Researcher: The target is aralkylamine N-acetyltransferase from the Culex pipiens complex.

Target sequence: MEQTSETNLVFRRATGEDREAVREAMAKFFYAEETVTVCYYNGSEVTRDDMEFSLSLIEHGYVTLALDGDRIVGLTGAGFTSADEAVKLREQADGAETEKFGDILRFLAHMAEHANVCKRFDVEQAFHVYFIAVDPDLRGKSLAKQLMEMQFELAAQLGVAVMSGDITNIHAGRMALGMGLECVYTVLFNDYRDEKSGRQVFVTQEPHEARTFVAKLEQ

Starting minibinder: GKNLTEEERKELKEFLLEFKKEFYEEIKDLSEENKLELKNEFAVIEVLFYALIDDDDDDEEFDEDYTADEIVELMEEEFKKVMEEVEKKKKEEQ

Predicted complex (target, then binder):
């Protein structure tokens, strides 16, 4: 049996040239399991506007890739948020092309409002991690942890005082707790009601938390 | 978790889930501040027991050789402590 001995991954920033590869990786590794996408009451597939929001982080944020040769095997995206993030997200929801993404944006606004990271930590901006996703065939706590650690390093280079992220996956939540991240807001998906329609837009079979984690950066 | 069968892992996860359902039911009328505190405390316990149950975690600090019965006993002991704290918070909010 021949096995490749190439086990070293390359990590780098995504550029516009990576956009289609990132789209494919996001569809396969992130959206296939992402709670607000798959547990939405009216359809389980990612919408075009949701995907475009994530891809926009290549230009307007920071997307880091983990590569095995030319193949993306993991990725993470982050960007800056400010004290008015909930207001901005609700305005985006009002203009969303799809009802589903509008509902998702209002959920993100709810999380941002209740976590209230900028006021809670007295900062003008936070560095918000929007996604961390790894190839299920390479699923292991070390690759996702490495990507998160790279986001910490990037935030330190950028002079960021506070990082945040909304976590809806049980394994990602375990990672965050094990890394010592502080949870500042938790809501069960089955308790959440869309503020505009009053509808339960995300339905889960078991108690399933959405949580906002934060990390204060020293230095 | 090395000595647990696949069936035992499944049964232990279901047991933990039942504790979780009862926990959320018992705290639902508490203030948001107390709910957040209790949710965070329960989350740490949940992580501990997932680490004890799952065998795909290579963290040596959680590589104890507990039997399924020992894990159930630990869960029952921890859940009792959690519910005592919940009751304390309920009394404070009266």
């Amino acid at each position: 049996m021949e096995q490749t001995s190439e086990t070293n991954l390359v990590f780098r920033r995504a550029t516009g040239e990576d956009r289609e590869a990132v789209r494919e990786a996001m569809a396969k590794f992130f959206y296939a399991e992402e709670t607000v996408t798959v547990c939405y009451y009216n359809g389980s597939e990612v919408t075009r506007d949701d995907m475009e929001f994530s891809l926009s982080l290549i230009e307007h944020g920071y997307v880091t890739l983990a590569l095995d040769g030319d193949r993306i095997v993991g990725l993470t995206g982050a960007g800056f948020t400010s004290a008015d993030e909930a207001v901005k997200l609700r305005e985006q929801a009002d203009g969303a092309e799809t009802e589903k993404f509008g509902d998702i944006l209002r959920f993100l606004a709810h999380m941002a409002e209740h976590a209230n990271v900028c006021k809670r930590f007295d900062v003008e901006q936070a560095f918000h991690v929007y996604f961390i996703a790894v190839d299920p065939d390479l699923r292991g706590k070390s690759l996702a942890k490495q990507l998160m650690e790279m986001q910490f390093e990037l935030a330190a280079q950028l002079g960021v005082a506070v990082m945040s992220g909304d976590i809806t996956n049980i394994h990602a939540g375990r990672m965050a707790l094990g890394m010592g991240l502080e949870c500042v807001y938790t809501v069960l998906f089955n308790d959440y009601r869309d503020e505009k329609s009053g509808r339960q837009v995300f339905v889960t079979q078991e108690p399933h938390e959405a949580r906002t984690f934060v990390a204060k950066l020293e230095q | 978790g090395k000595n647990l069968t696949e069936e035992e892992r499944k049964e232990l996860k279901e047991f933990l889930l039942e504790f979780k359902k009862e926990f959320y039911e018992e705290i639902k009328d508490l203030s948001e501040e107390n709910k957040l505190e209790l949710k965070n405390e329960f989350a740490v316990i949940e992580v501990l027991f997932y680490a004890l149950i799952d065998d795909d975690d290579d963290d040596e600090e959680f590589d104890e050789d507990y039997t399924a019965d020992e894990i159930v006993e630990l869960m029952e002991e921890e859940f009792k402590k959690v519910m005592e704290e919940v009751e304390k918070k309920k009394k404070e909010e009266q």

Modeller: Every structure and outcome here is computed, and none is measured in a lab.

Researcher: The first step makes the swaps K20R, K21L and N40D. The binder's Lys20 and Lys21 form salt bridges with the target's Glu209 and Glu206, respectively, and Asn40 hydrogen-bonds to the backbone of target Cys183. What happens?

Modeller: Together they are predicted to weaken binding greatly, so the starting design remains the template, the design we build on. No reliable pose emerges. Disturbed polar contacts may be responsible, but no single swap can be blamed.

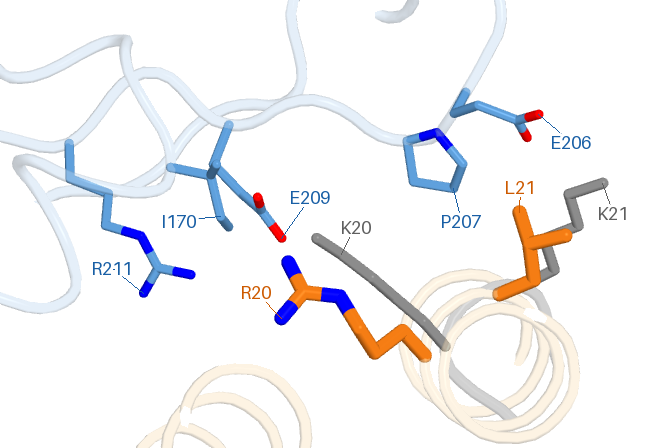
K20R and K21L are laid onto the earlier pose, old side chains gray and new ones orange, with target Ile170, Glu206, Pro207, Glu209 and Arg211 blue. These views use one predicted model apiece and draw its polar contacts as dashes; some don't hold up in repeat predictions, and the text doesn't count them.

Researcher: What about L36E? Leu36 rests against the target's Val184 and Tyr185.

Modeller: Predicted binding is about the same, and the template stays. Glu36 still touches Tyr185, perhaps through the nonpolar part of its side chain.

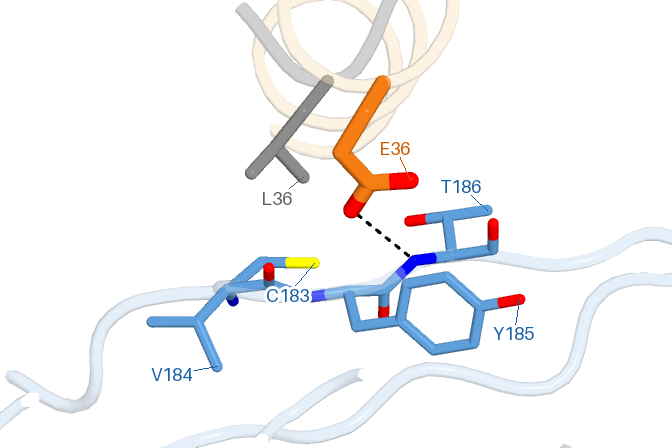
L36E is shown with target residues Cys183 to Thr186.

Researcher: And K39L, N40H and A43P, in helix 2? Lys39 and Asn40 hydrogen-bond to the target backbone at Thr186 and Cys183, while Ala43 grazes target Leu177 and Arg211.

Modeller: This variant is predicted to bind far more weakly and is dropped. All three new residues touch the target, but both hydrogen bonds vanish. That loss could explain it, as could proline straining the helix.

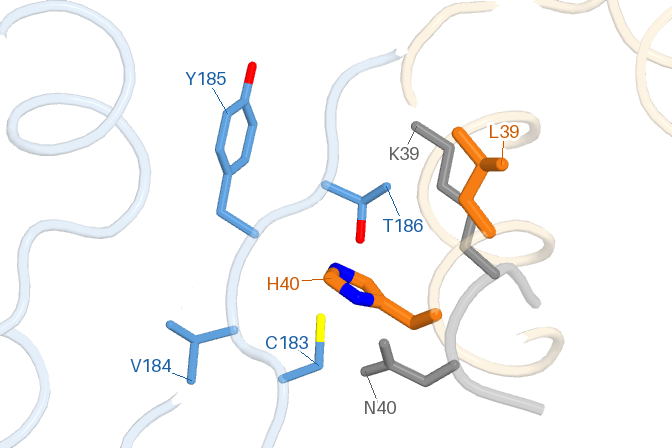
N40H and K39L appear with target residues Cys183 to Thr186.

Researcher: What does K39Q do alone, where lysine both touches and hydrogen-bonds to target Thr186?

Modeller: It is predicted to strengthen binding and enters the template. Gln39 lies against Thr186 without the hydrogen bond, while binder Tyr24 gains contact with target Pro207. A neutral side chain may suit this strand better, though the contacts offer no clear explanation.

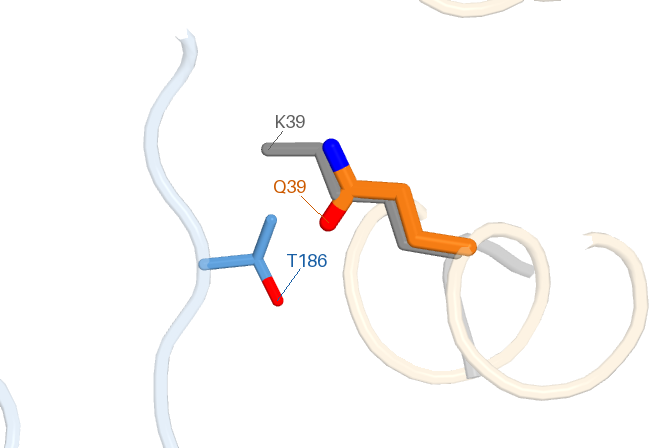
K39Q is shown beside target Thr186.

Researcher: How about L17Y, L36I and V47W? On the target, Leu17 touches Glu206, Leu36 touches Val184 and Tyr185, and Val47 touches Arg174.

Modeller: They are predicted to weaken binding sharply and are discarded. Tyr17 and Trp47 keep those partners, but Ile36 loses its hold and the binder shifts. Extra bulk or altered branching may spoil the fit.

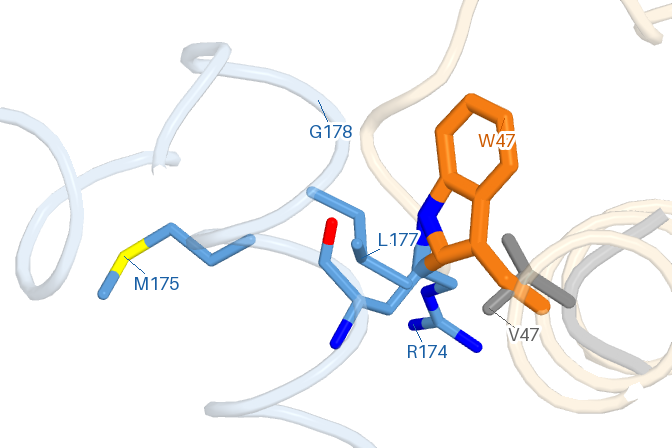
V47W is shown with target Arg174, Met175, Leu177 and Gly178.

Researcher: And L17M, K20F and Y24R, in helix 1? Leu17 meets target Glu206, Lys20 pairs with target Glu209, and Tyr24 hydrogen-bonds to that glutamate while touching target Leu188 and Pro207.

Modeller: The design is predicted to bind much more weakly, so the template holds. Its placement is uncertain, but replacing both partners of Glu209 is a plausible cause.

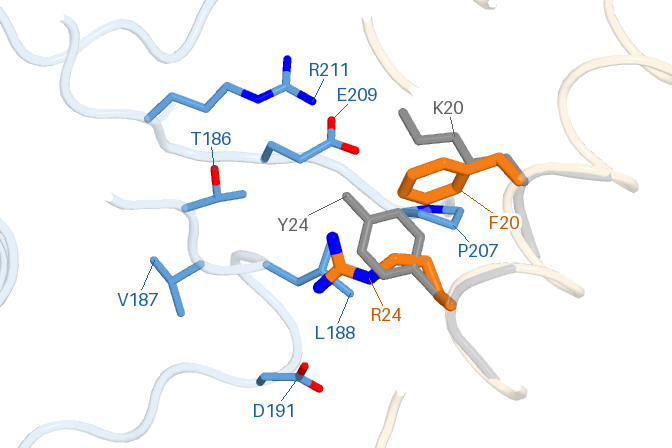
Y24R and K20F are laid onto the earlier pose near target Leu188, Pro207 and Glu209.

Researcher: What of D59E, at a binder loop position with no stable target contact?

Modeller: Predicted binding hardly moves, and the swap is set aside. Glu59 keeps the charge and likewise finds no partner.

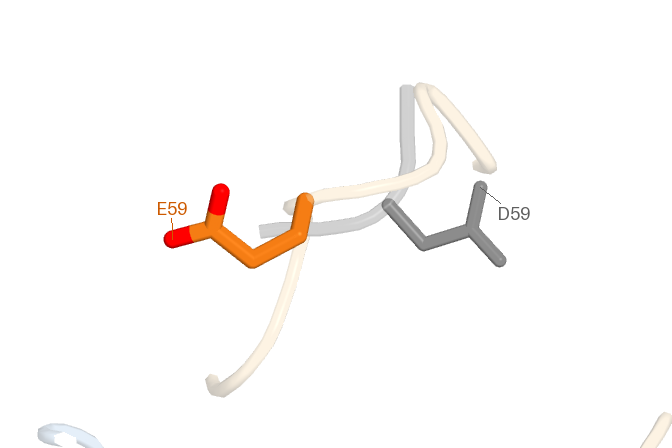
D59E is shown with no target residue nearby.

Researcher: And K21R? Lys21 pairs with target Glu206 and leans on target Pro207.

Modeller: It is predicted to bind about as tightly, leaving the template unchanged. Arg21 keeps the proline contact but loses the salt bridge, suggesting that bridge is dispensable.

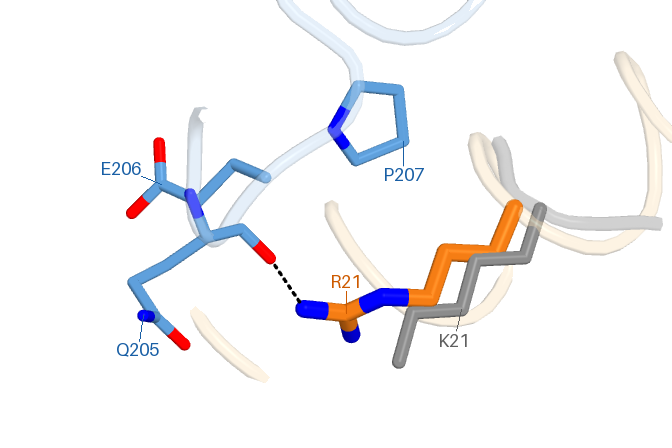
K21R appears beside target Gln205, Glu206 and Pro207.

Researcher: E73K reverses a charge in the binder's helix 3, outside the interface. Does it matter?

Modeller: Little changes in predicted binding, so Glu73 stays. Lys73 makes no lasting target contact. The bridge from binder Lys21 to target Glu206 disappears, again without apparent cost.

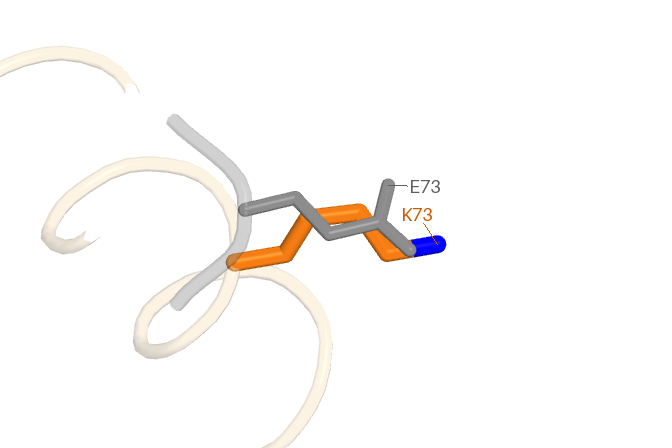
E73K is shown with no target residue in range.

Researcher: What about L17W, K20R and Q39L? On the target, Leu17 contacts Glu206, Lys20 contacts Pro207 and Glu209, and Gln39 contacts Thr186.

Modeller: This step is predicted to weaken binding severely and is rejected. With no trustworthy pose, the cause is unclear. Arginine retains the charge at position 20, so its shape or the other swaps may be at fault.

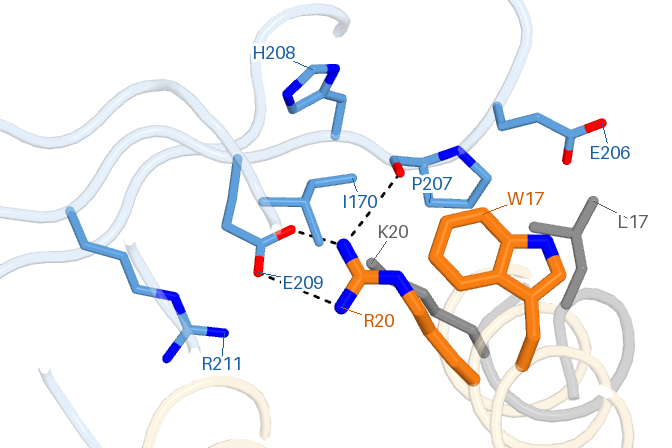
K20R and L17W appear with target residues including Glu206, Pro207 and Glu209.

Researcher: And K20L alone, replacing the lysine that meets target Pro207 and Glu209?

Modeller: That variant is predicted to bind far more weakly, so Lys20 stays. The binder cannot be placed reliably. Here position 20 is isolated, and the likely reason is that leucine cannot pair with the glutamate's charge.

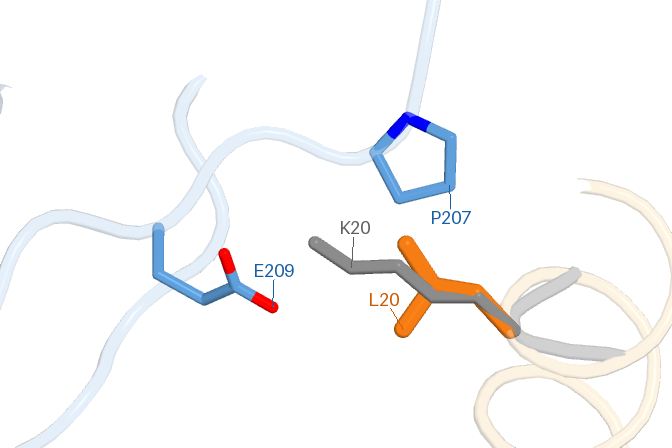
K20L is laid onto the earlier pose beside target Pro207 and Glu209.

Researcher: How do K21R, A43L and D59E fare together? Lys21 contacts target Glu206 and Pro207, Ala43 only brushes target Leu177 and Arg211, and Asp59 has no steady partner.

Modeller: They are predicted to strengthen binding, and all three join the template. Leu43 nestles against the target's Leu177, Arg211 and Phe213, while binder Glu46, Val47 and Tyr50 gain contact with target Ile170. Arg21 keeps both of lysine's contacts, and Glu59 remains free. Since the other two swaps are neutral alone, leucine filling a largely hydrophobic patch is the likeliest explanation, though a joint effect is possible.

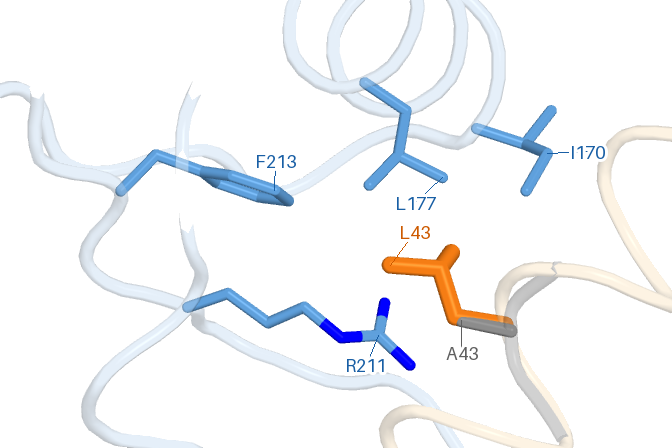
A43L is shown with target Ile170, Leu177, Arg211 and Phe213.

Researcher: What about V82I? Val82 sits in the binder's helix 3, off the interface.

Modeller: Predicted binding stays level, and valine is retained. Ile82's extra carbon brings no target contact.

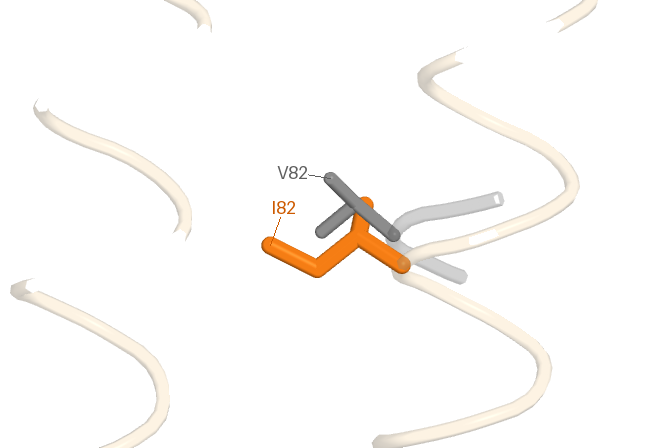
V82I is shown without nearby target residues.

Researcher: And E73K on this template, where Glu73 still lacks a target partner?

Modeller: It is predicted to bind much as before and is left out. Lys73 is probably too remote for its charge to matter.

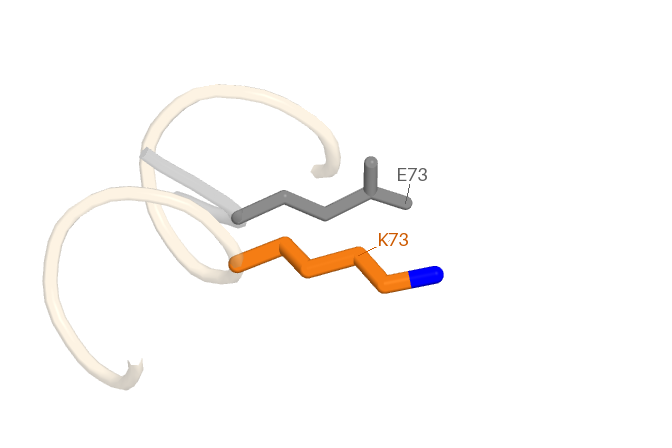
E73K appears with no target residue close by.

Researcher: What does D57E do? The binder's Asp57 lies in a loop and has no firm hold on the target.

Modeller: It makes no real difference to predicted binding, so the template stands. The longer acid still forms no stable contact.

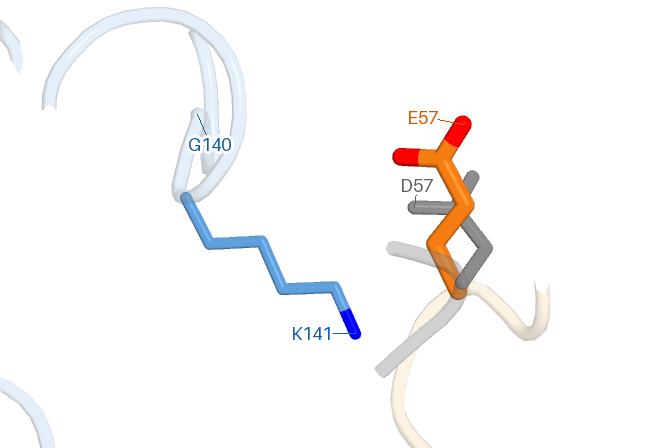
D57E is shown near target Gly140 and Lys141.

Researcher: And E61L, at another unengaged position in that loop?

Modeller: Binding is predicted to be similar, and Glu61 stays. Leucine does not settle on the target either.

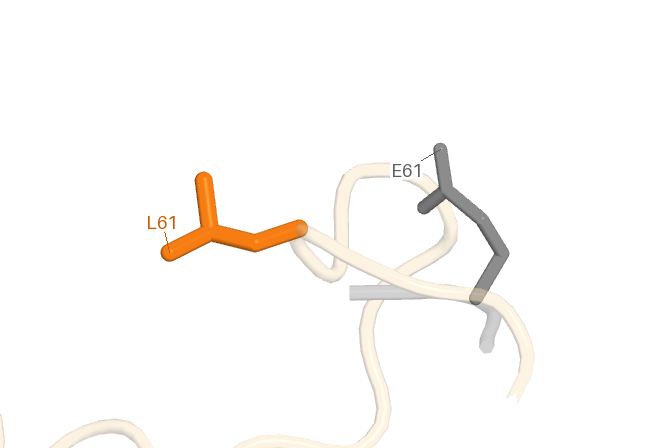
E61L is shown with the old binder laid onto the new pose and no target residue nearby.

Researcher: What if E60P, E61L and L74F come together? None of the old residues steadily touches the target.

Modeller: Predicted binding is essentially unchanged, and none is kept. Target Arg174 now touches Leu61, grazes Pro60 and hydrogen-bonds to the binder backbone at Glu59, while Phe74 stays clear. These added loop contacts apparently bring little net benefit.

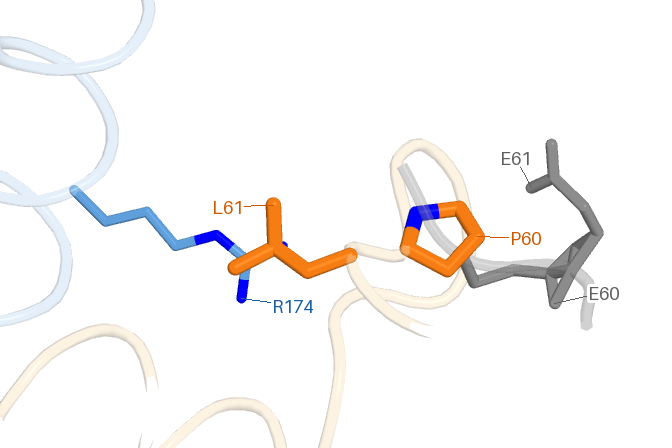
E60P and E61L appear beside target Arg174.

Researcher: And L52M, E60P and V82I, in helix 2, the loop and helix 3, all without lasting target contacts?

Modeller: The variant is predicted to bind about equally well, so the template remains. None of the new side chains engages the target, which probably explains it.

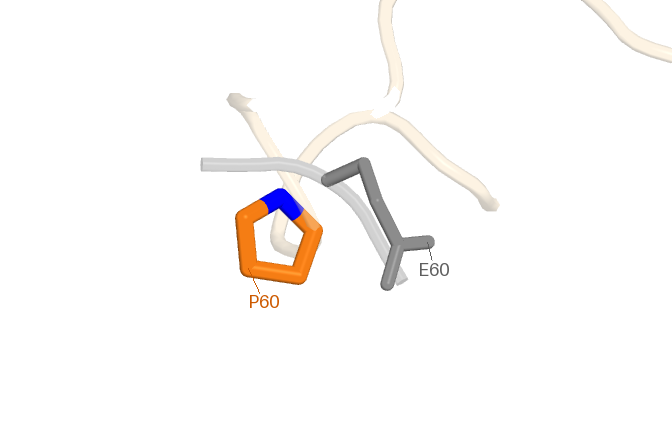
E60P is shown with no target residue within reach.

Researcher: Which design is best overall?

Modeller: The one carrying K21R, K39Q, A43L and D59E. It is predicted to bind far more tightly than the start, with a confidently modelled interface.

Final sequence: GKNLTEEERKELKEFLLEFKREFYEEIKDLSEENKLELQNEFLVIEVLFYALIDDDDDEEEFDEDYTADEIVELMEEEFKKVMEEVEKKKKEEQ

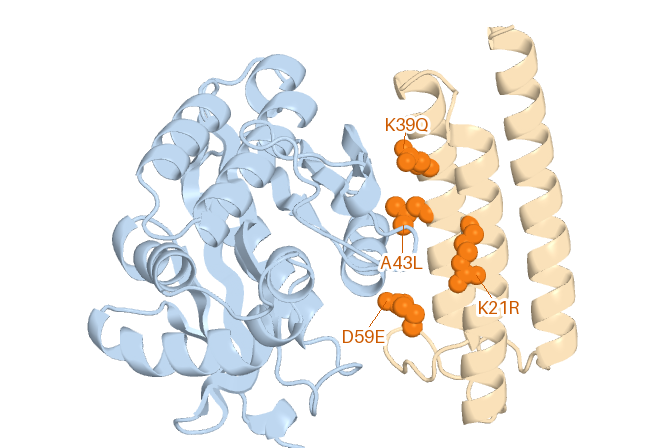
The final complex shows the target in pale blue, the binder in pale orange and side chains changed from the start as orange spheres.

Researcher: So what does this target want from a binder?

Modeller: The predictions favor an interface carried by two helices. On helix 1, they favor Lys20 pairing with target Glu209, backed by Tyr24, which offers an aromatic ring and a hydrogen bond to the same glutamate. Leu17 lies against target Glu206, and position 21 accepts lysine or arginine.

On helix 2, they favor neutral Gln39 against target Thr186 and, most likely, hydrophobic Leu43 against target Leu177, Arg211 and Phe213. Asn40 supplies a hydrogen bond to the target backbone, Val47 and Tyr50 cover target Ile170, and position 36 tolerates leucine or glutamate.

The clearest thing to avoid is leucine in place of Lys20. Proline within helix 2, large aromatics at 17 or 47, and replacements for Tyr24 or Asn40 are suspect too, though they appear only in combinations. The swaps tried in the acidic loop and helix 3 do little for predicted binding on their own.